Nanobody design against a BFD domain protein

The target is the BFD (2Fe-2S)-binding domain protein of Trichlorobacter lovleyi: MKIICSCYGYRENEIFQEILDTGISSILINIETAYNLGLCSCKTKNPSKHCCLPEVRLVAENAMIERLEIIKTAILTLELHGVNIERLSQKAKELFDF

The starting nanobody, numbered sequentially along its chain: QVQLVESGGGLVQAGGTLKLSCAASGSVLVILNMAWYRQAPGKQRELVASITLLDRTLYADSVKGRFTISKDNAENTLYLRMNSLKPEDTAVYYCKARIITPDSVGLYWGQGTQVTVSS

All structures here are computed, and every verdict on binding comes from a predicted score for the interface, not from a measurement.

Problem 1. The starting nanobody is the working design, and all swaps are made in the binder. What does L32I + S50D do?

Solution. The variant is inferior by the score. L32 in CDR1 rests on target I70, and S50 in CDR2 hydrogen-bonds to target Q17. Both replacements only graze these partners, and binder N33 loses its hydrogen bond to target D21. Either swap could be responsible.

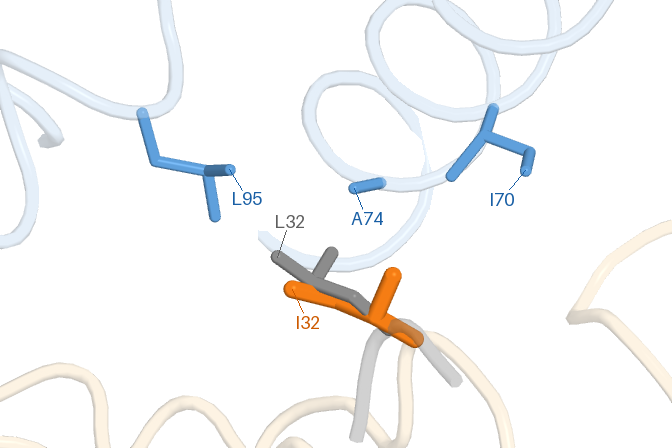
L32I beside target I70, A74 and L95, with the old side chain gray, the new one orange and target residues blue. These views use one predicted model apiece and draw its polar contacts as dashes; the text counts only contacts that most of the models share.

Problem 2. How does L32Y + L54Q + S104Y fare?

Solution. By the score it is far inferior. It cannot be docked reliably, so its contacts are unknown. The original leucines both lie against target I70, with L54 in CDR2 also covering E69 and T73, while S104 in CDR3 is peripheral. Disturbing both leucines may cost too much nonpolar contact.

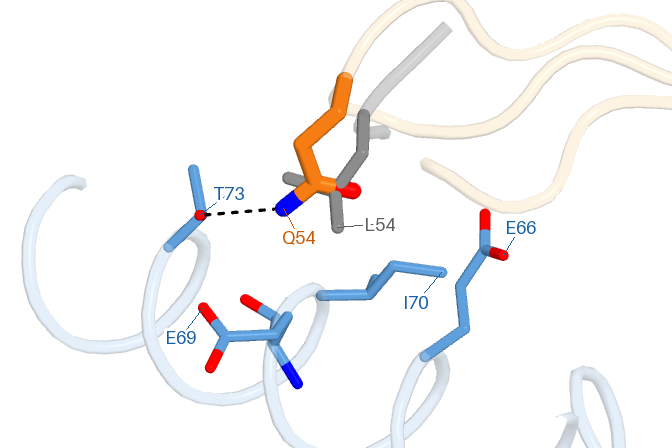
L54Q with target E66, E69, I70 and T73.

Problem 3. What follows from I100N + V105I in CDR3?

Solution. This pair is far inferior, with no dependable pose. Binder I100 and V105 both lean on target L95, and V105 also on A92. A polar asparagine plausibly suits this greasy patch poorly, though the swaps are not separated.

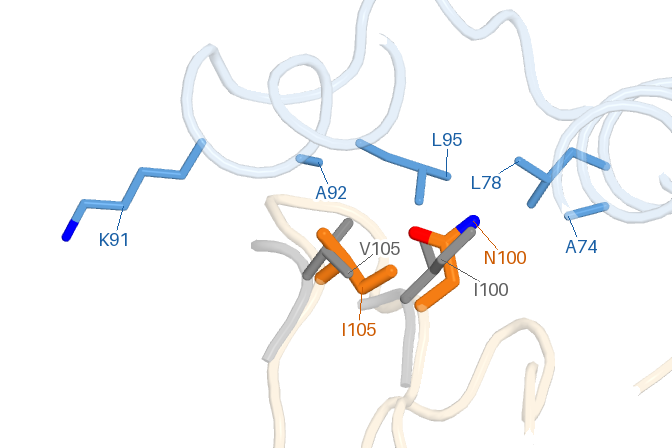
I100N + V105I laid onto the earlier design's pose, with target A74, L78, K91, A92 and L95.

Problem 4. How does L54F + L58I + P102E compare?

Solution. The score rates it inferior. The swaps alter binder L54 over target I70, L58 against target N13 and F16, and P102, whose backbone bonds to target S89. The new pose is too uncertain to explain the loss.

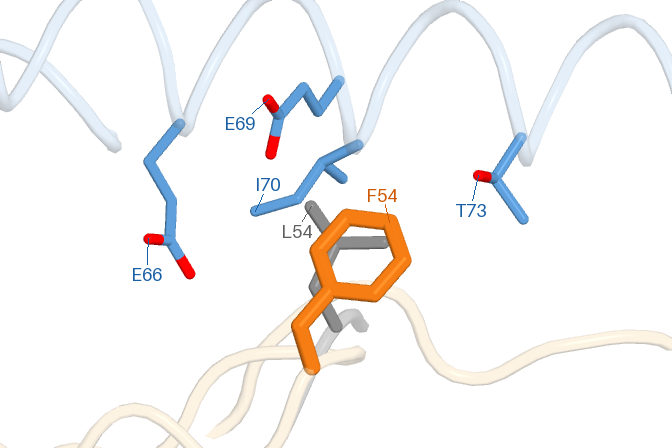
L54F near target E66, E69, I70 and T73.

Problem 5. What about V105Y + L107P in CDR3?

Solution. The score is about level. Tyrosine keeps valine's contact with target L95 but not A92, and proline gives up a faint touch on target D21. Binder N33 loses its bond to D21 as well, so that bond appears dispensable here.

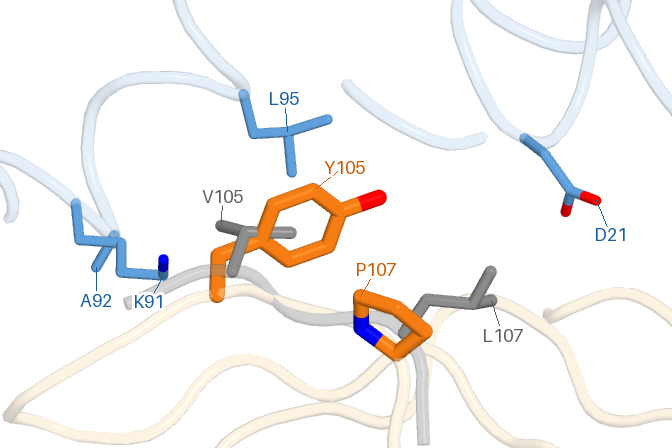
V105Y + L107P with target D21, K91, A92 and L95.

Problem 6. What is the effect of Y59R + S104T?

Solution. The two designs are roughly tied. Binder Y59 in CDR2 makes a backbone hydrogen bond to target N13, which R59 lacks, and T104 stays at the margin near target K91. Neither position seems decisive.

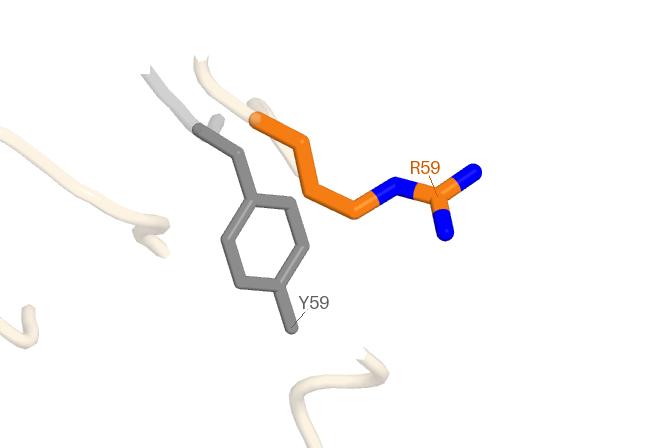
Y59R, with no target residue close enough to be drawn.

Problem 7. How does L58R + L107N fare?

Solution. It is superior by the score and becomes the working design. Binder R58 keeps leucine's contact with target F16 and adds a salt bridge to E66. N107 hydrogen-bonds to the backbone of target D21, which leucine only brushed. Arginine's long stem and charged tip seem suited to an aromatic ring with an acid nearby, but either swap may supply the gain.

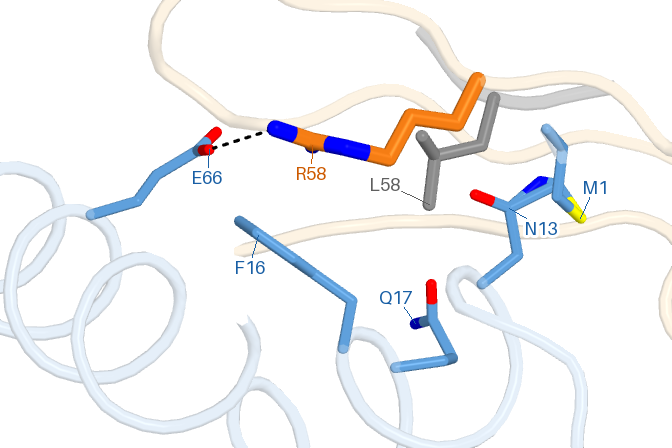
L58R among target M1, N13, F16, Q17 and E66.

Problem 8. What does S50Q + L54S + P102L do?

Solution. The result is inferior. Binder Q50 still bonds to target Q17, and L102 to S89. However, S54 hardly reaches target E69, I70 and T73, and neighbouring binder L53 slips off I70. Lost coverage of this helix is a plausible cause.

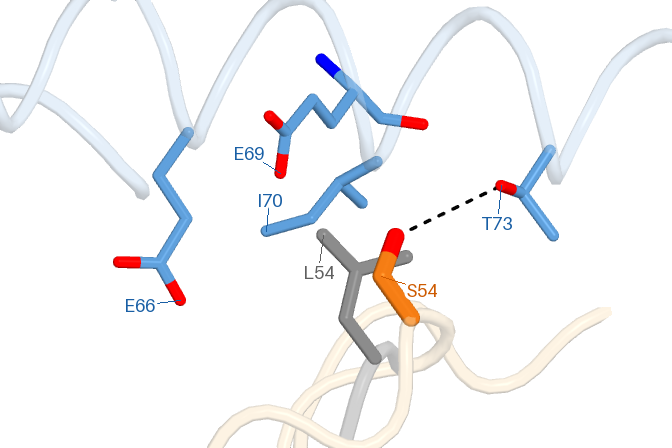
L54S facing target E66, E69, I70 and T73.

Problem 9. What comes of N33Q + S104L?

Solution. The score hardly moves. Q33 in CDR1 gains a hydrogen bond to target Q17 while binder S50 loses its own, suggesting an exchange of partners. L104 only skims target K91, which serine was touching.

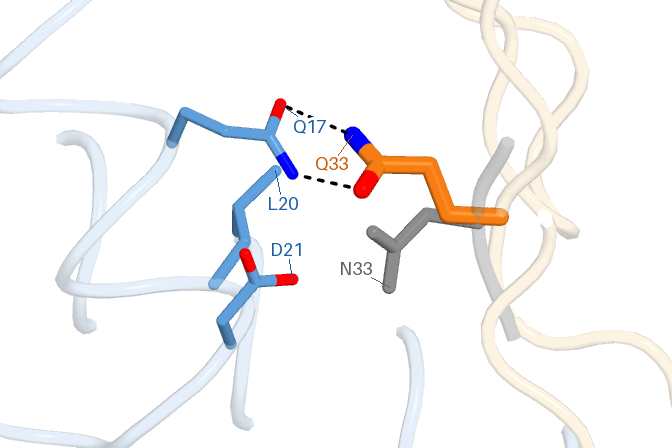
N33Q beside target Q17, L20 and D21.

Problem 10. How does L54R + R98N compare?

Solution. The score finds it superior, and both swaps join the working design. Binder R54 covers target E69, I70 and T73 as leucine did, and adds a hydrogen bond to T73. In CDR3, N98 gives up arginine's backbone bond to target D21 but removes a positive charge seen near target R67. The added bond, the relief of repulsion, or both may help.

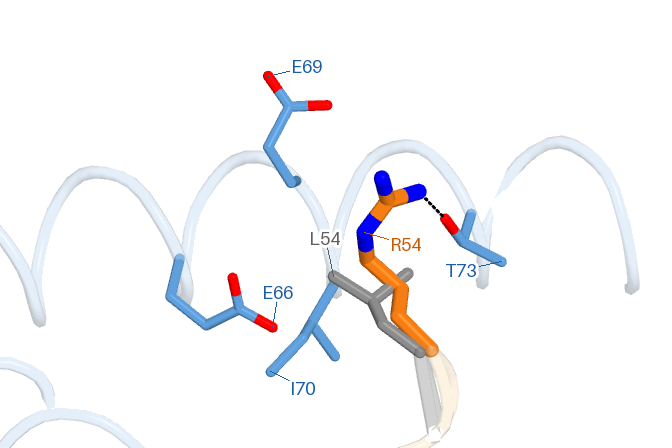
L54R against target E66, E69, I70 and T73.

Problem 11. What happens with S50V + L53Y in CDR2?

Solution. This variant is far inferior and has no trustworthy pose. Valine cannot make serine's hydrogen bond to target Q17. Binder L53 fits against target I70, T73 and A74, where tyrosine may be too bulky.

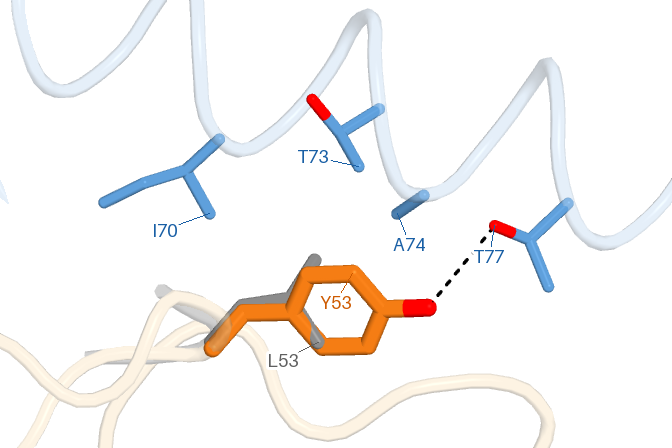
L53Y with target I70, T73, A74 and T77.

Problem 12. How does R56V + P102E + D103E fare?

Solution. It scores about the same. V56 in CDR2 surrenders the salt bridge to target E66, but binder R54 takes it over, releasing T73, and binder R58 pairs with target E12. E102 adds contact with target L88, and both glutamates keep the backbone bonds to S89. The arginines appear able to cover for one another.

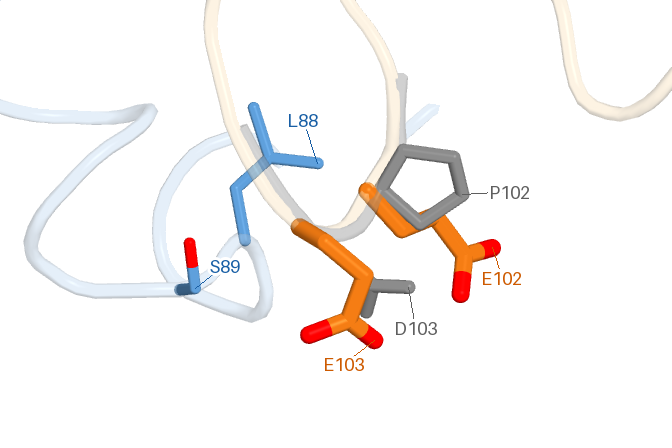
P102E + D103E next to target L88 and S89.

Problem 13. What does P102E + G106D do?

Solution. Little changes by the score. Binder E102 lies against target L88, and D106 in CDR3 forms a salt bridge to target K91 where glycine had no lasting contact. Such a bridge may barely repay the cost of displacing water.

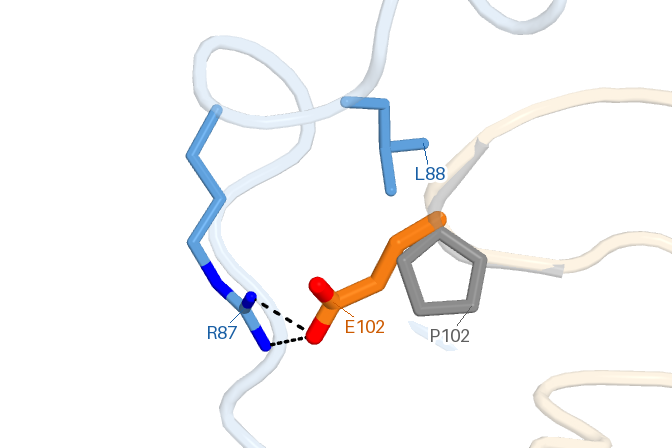
P102E near target R87 and L88.

Problem 14. What about L32Y + R58K + Y59S?

Solution. By the score this is far inferior. Binder Y32 still meets target I70 and L95, and K58 still meets F16, but S59 loses the backbone bond to N13. Binder L53 also leaves target I70. Both variants containing Y32 fare very poorly, hinting at crowding, although neither isolates it.

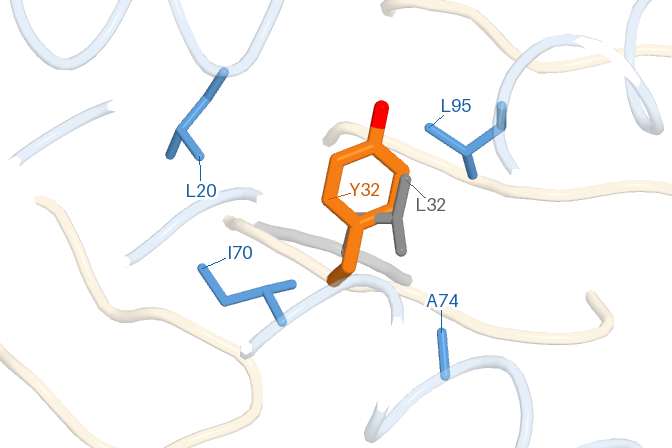
L32Y among target L20, I70, A74 and L95.

Problem 15. How does I100A + P102Y compare?

Solution. It comes out inferior. Binder A100 touches target F96 but loses L95. Y102 reaches target V83, R87 and L88 and hydrogen-bonds to R87, while binder V30 and L53 lose target T77 and I70 respectively. New loop contacts apparently do not offset thinner packing on the helices.

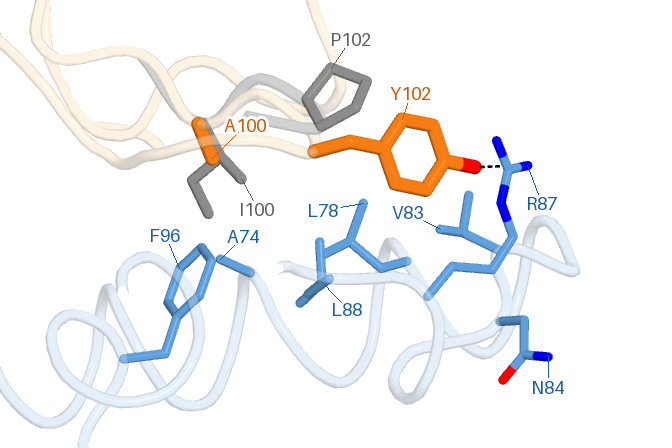
I100A + P102Y with target A74, L78, V83, R87, L88 and F96.

Problem 16. What is the effect of S50Y + T101I + N107H?

Solution. The score marks it far inferior. Binder Y50 exchanges the bond to target Q17 for contact with L20, and binder N33 loses its bonds to target Q17 and D21. In CDR3, I101 stays marginal and H107 still touches D21. The large ring probably disrupts this polar cluster.

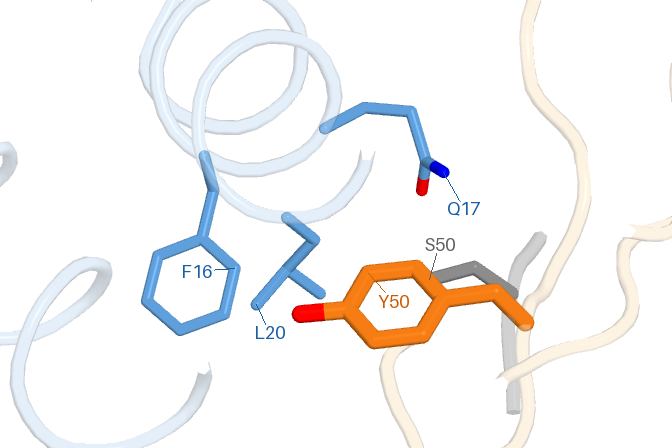
S50Y beside target F16, Q17 and L20.

Problem 17. What does P102E + D103E do without R56V?

Solution. It is on a par with the working design. The backbone bonds to target S89 persist, and binder E102 again touches target L88. Bonds made through the main chain can tolerate different side chains, as they seem to here.

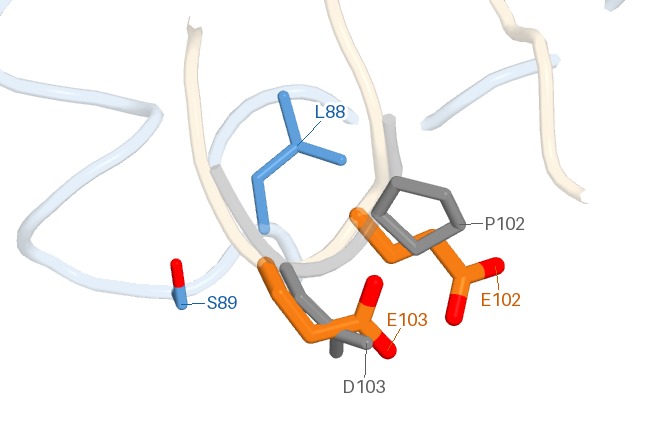
P102E + D103E alongside target L88 and S89.

Problem 18. How does R56V + I100L + P102E fare?

Solution. It is superior by the score, and all three swaps enter the working design. Binder I100 rested only on target L95, whereas L100 reaches L78, A92, L95 and F96. V56 and E102 behave as in step 12, with binder R54 bridging to target E66 and R58 to E12. Since that step was level, I100L is the likeliest contributor, though it is never tested alone. Leucine branches farther from the backbone and may fill this nonpolar hollow better.

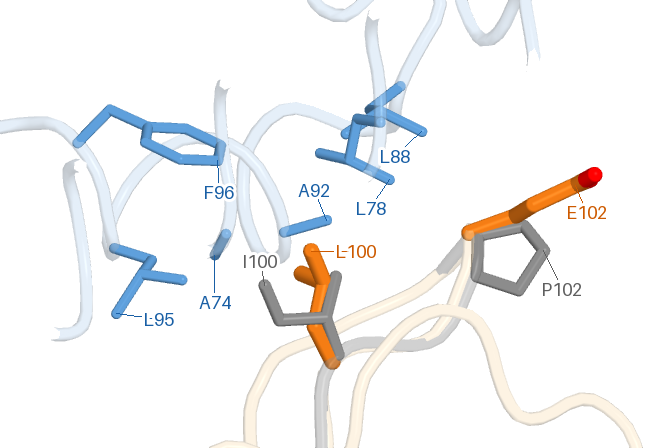
I100L + P102E with target A74, L78, L88, A92, L95 and F96.

Problem 19. What comes of V28I + V56I + S104G?

Solution. The score is essentially unchanged, so the working design stays. I28 in CDR1 remains out of contact, I56 grazes target E66, and G104 loosens the contact with target K91. Binder L29, V30 and L100 leave target L78, while L29 gains target L88 and E102 adds bonds to S89. These shifts may cancel.

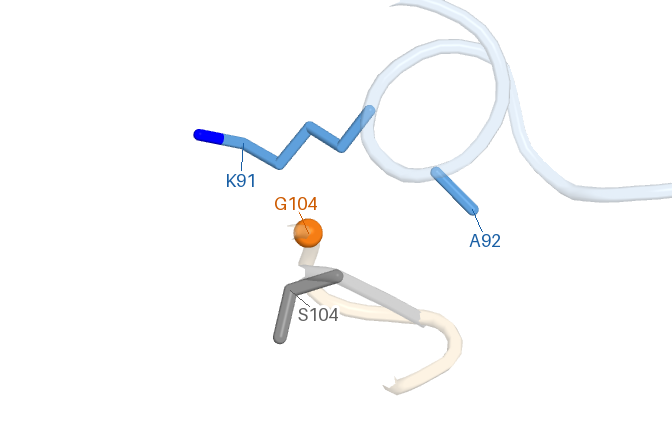
S104G near target K91 and A92.

The best design is that of step 18, carrying L54R + R56V + L58R + R98N + I100L + P102E + L107N. It is far superior to the start by the score, and its interface is predicted with confidence.

Its sequence is: QVQLVESGGGLVQAGGTLKLSCAASGSVLVILNMAWYRQAPGKQRELVASITLRDVTRYADSVKGRFTISKDNAENTLYLRMNSLKPEDTAVYYCKANILTEDSVGNYWGQGTQVTVSS

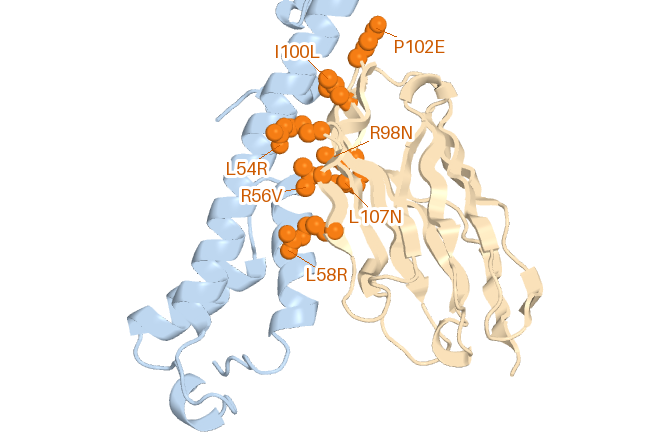
The final complex, with the target pale blue, the binder pale orange and side chains that differ from the start as orange spheres.

The predictions favor aliphatic side chains on the target's nonpolar helical surfaces: binder L29 and V30 on target L78, L32 and L53 around target I70, and L100 among target L78, A92, L95 and F96. Beside these, they favor arginines at binder 54 and 58, whose stems cover target I70 and F16 and whose tips reach E66 and E12.

Near target Q17 and D21, the favored binder has small polar groups at 33, 50, 98 and 107, with K96 bridging to D21. Target S89 is held through the binder's backbone at 102 and 103, where side chains seem freer to vary, as they do at 104.

The predictions argue against tyrosine at binder 32 or 53, replacing S50, a short or polar residue at 100, and glutamine, serine or phenylalanine at 54. Each warning rests on combined swaps, so the blame on any single position is an inference.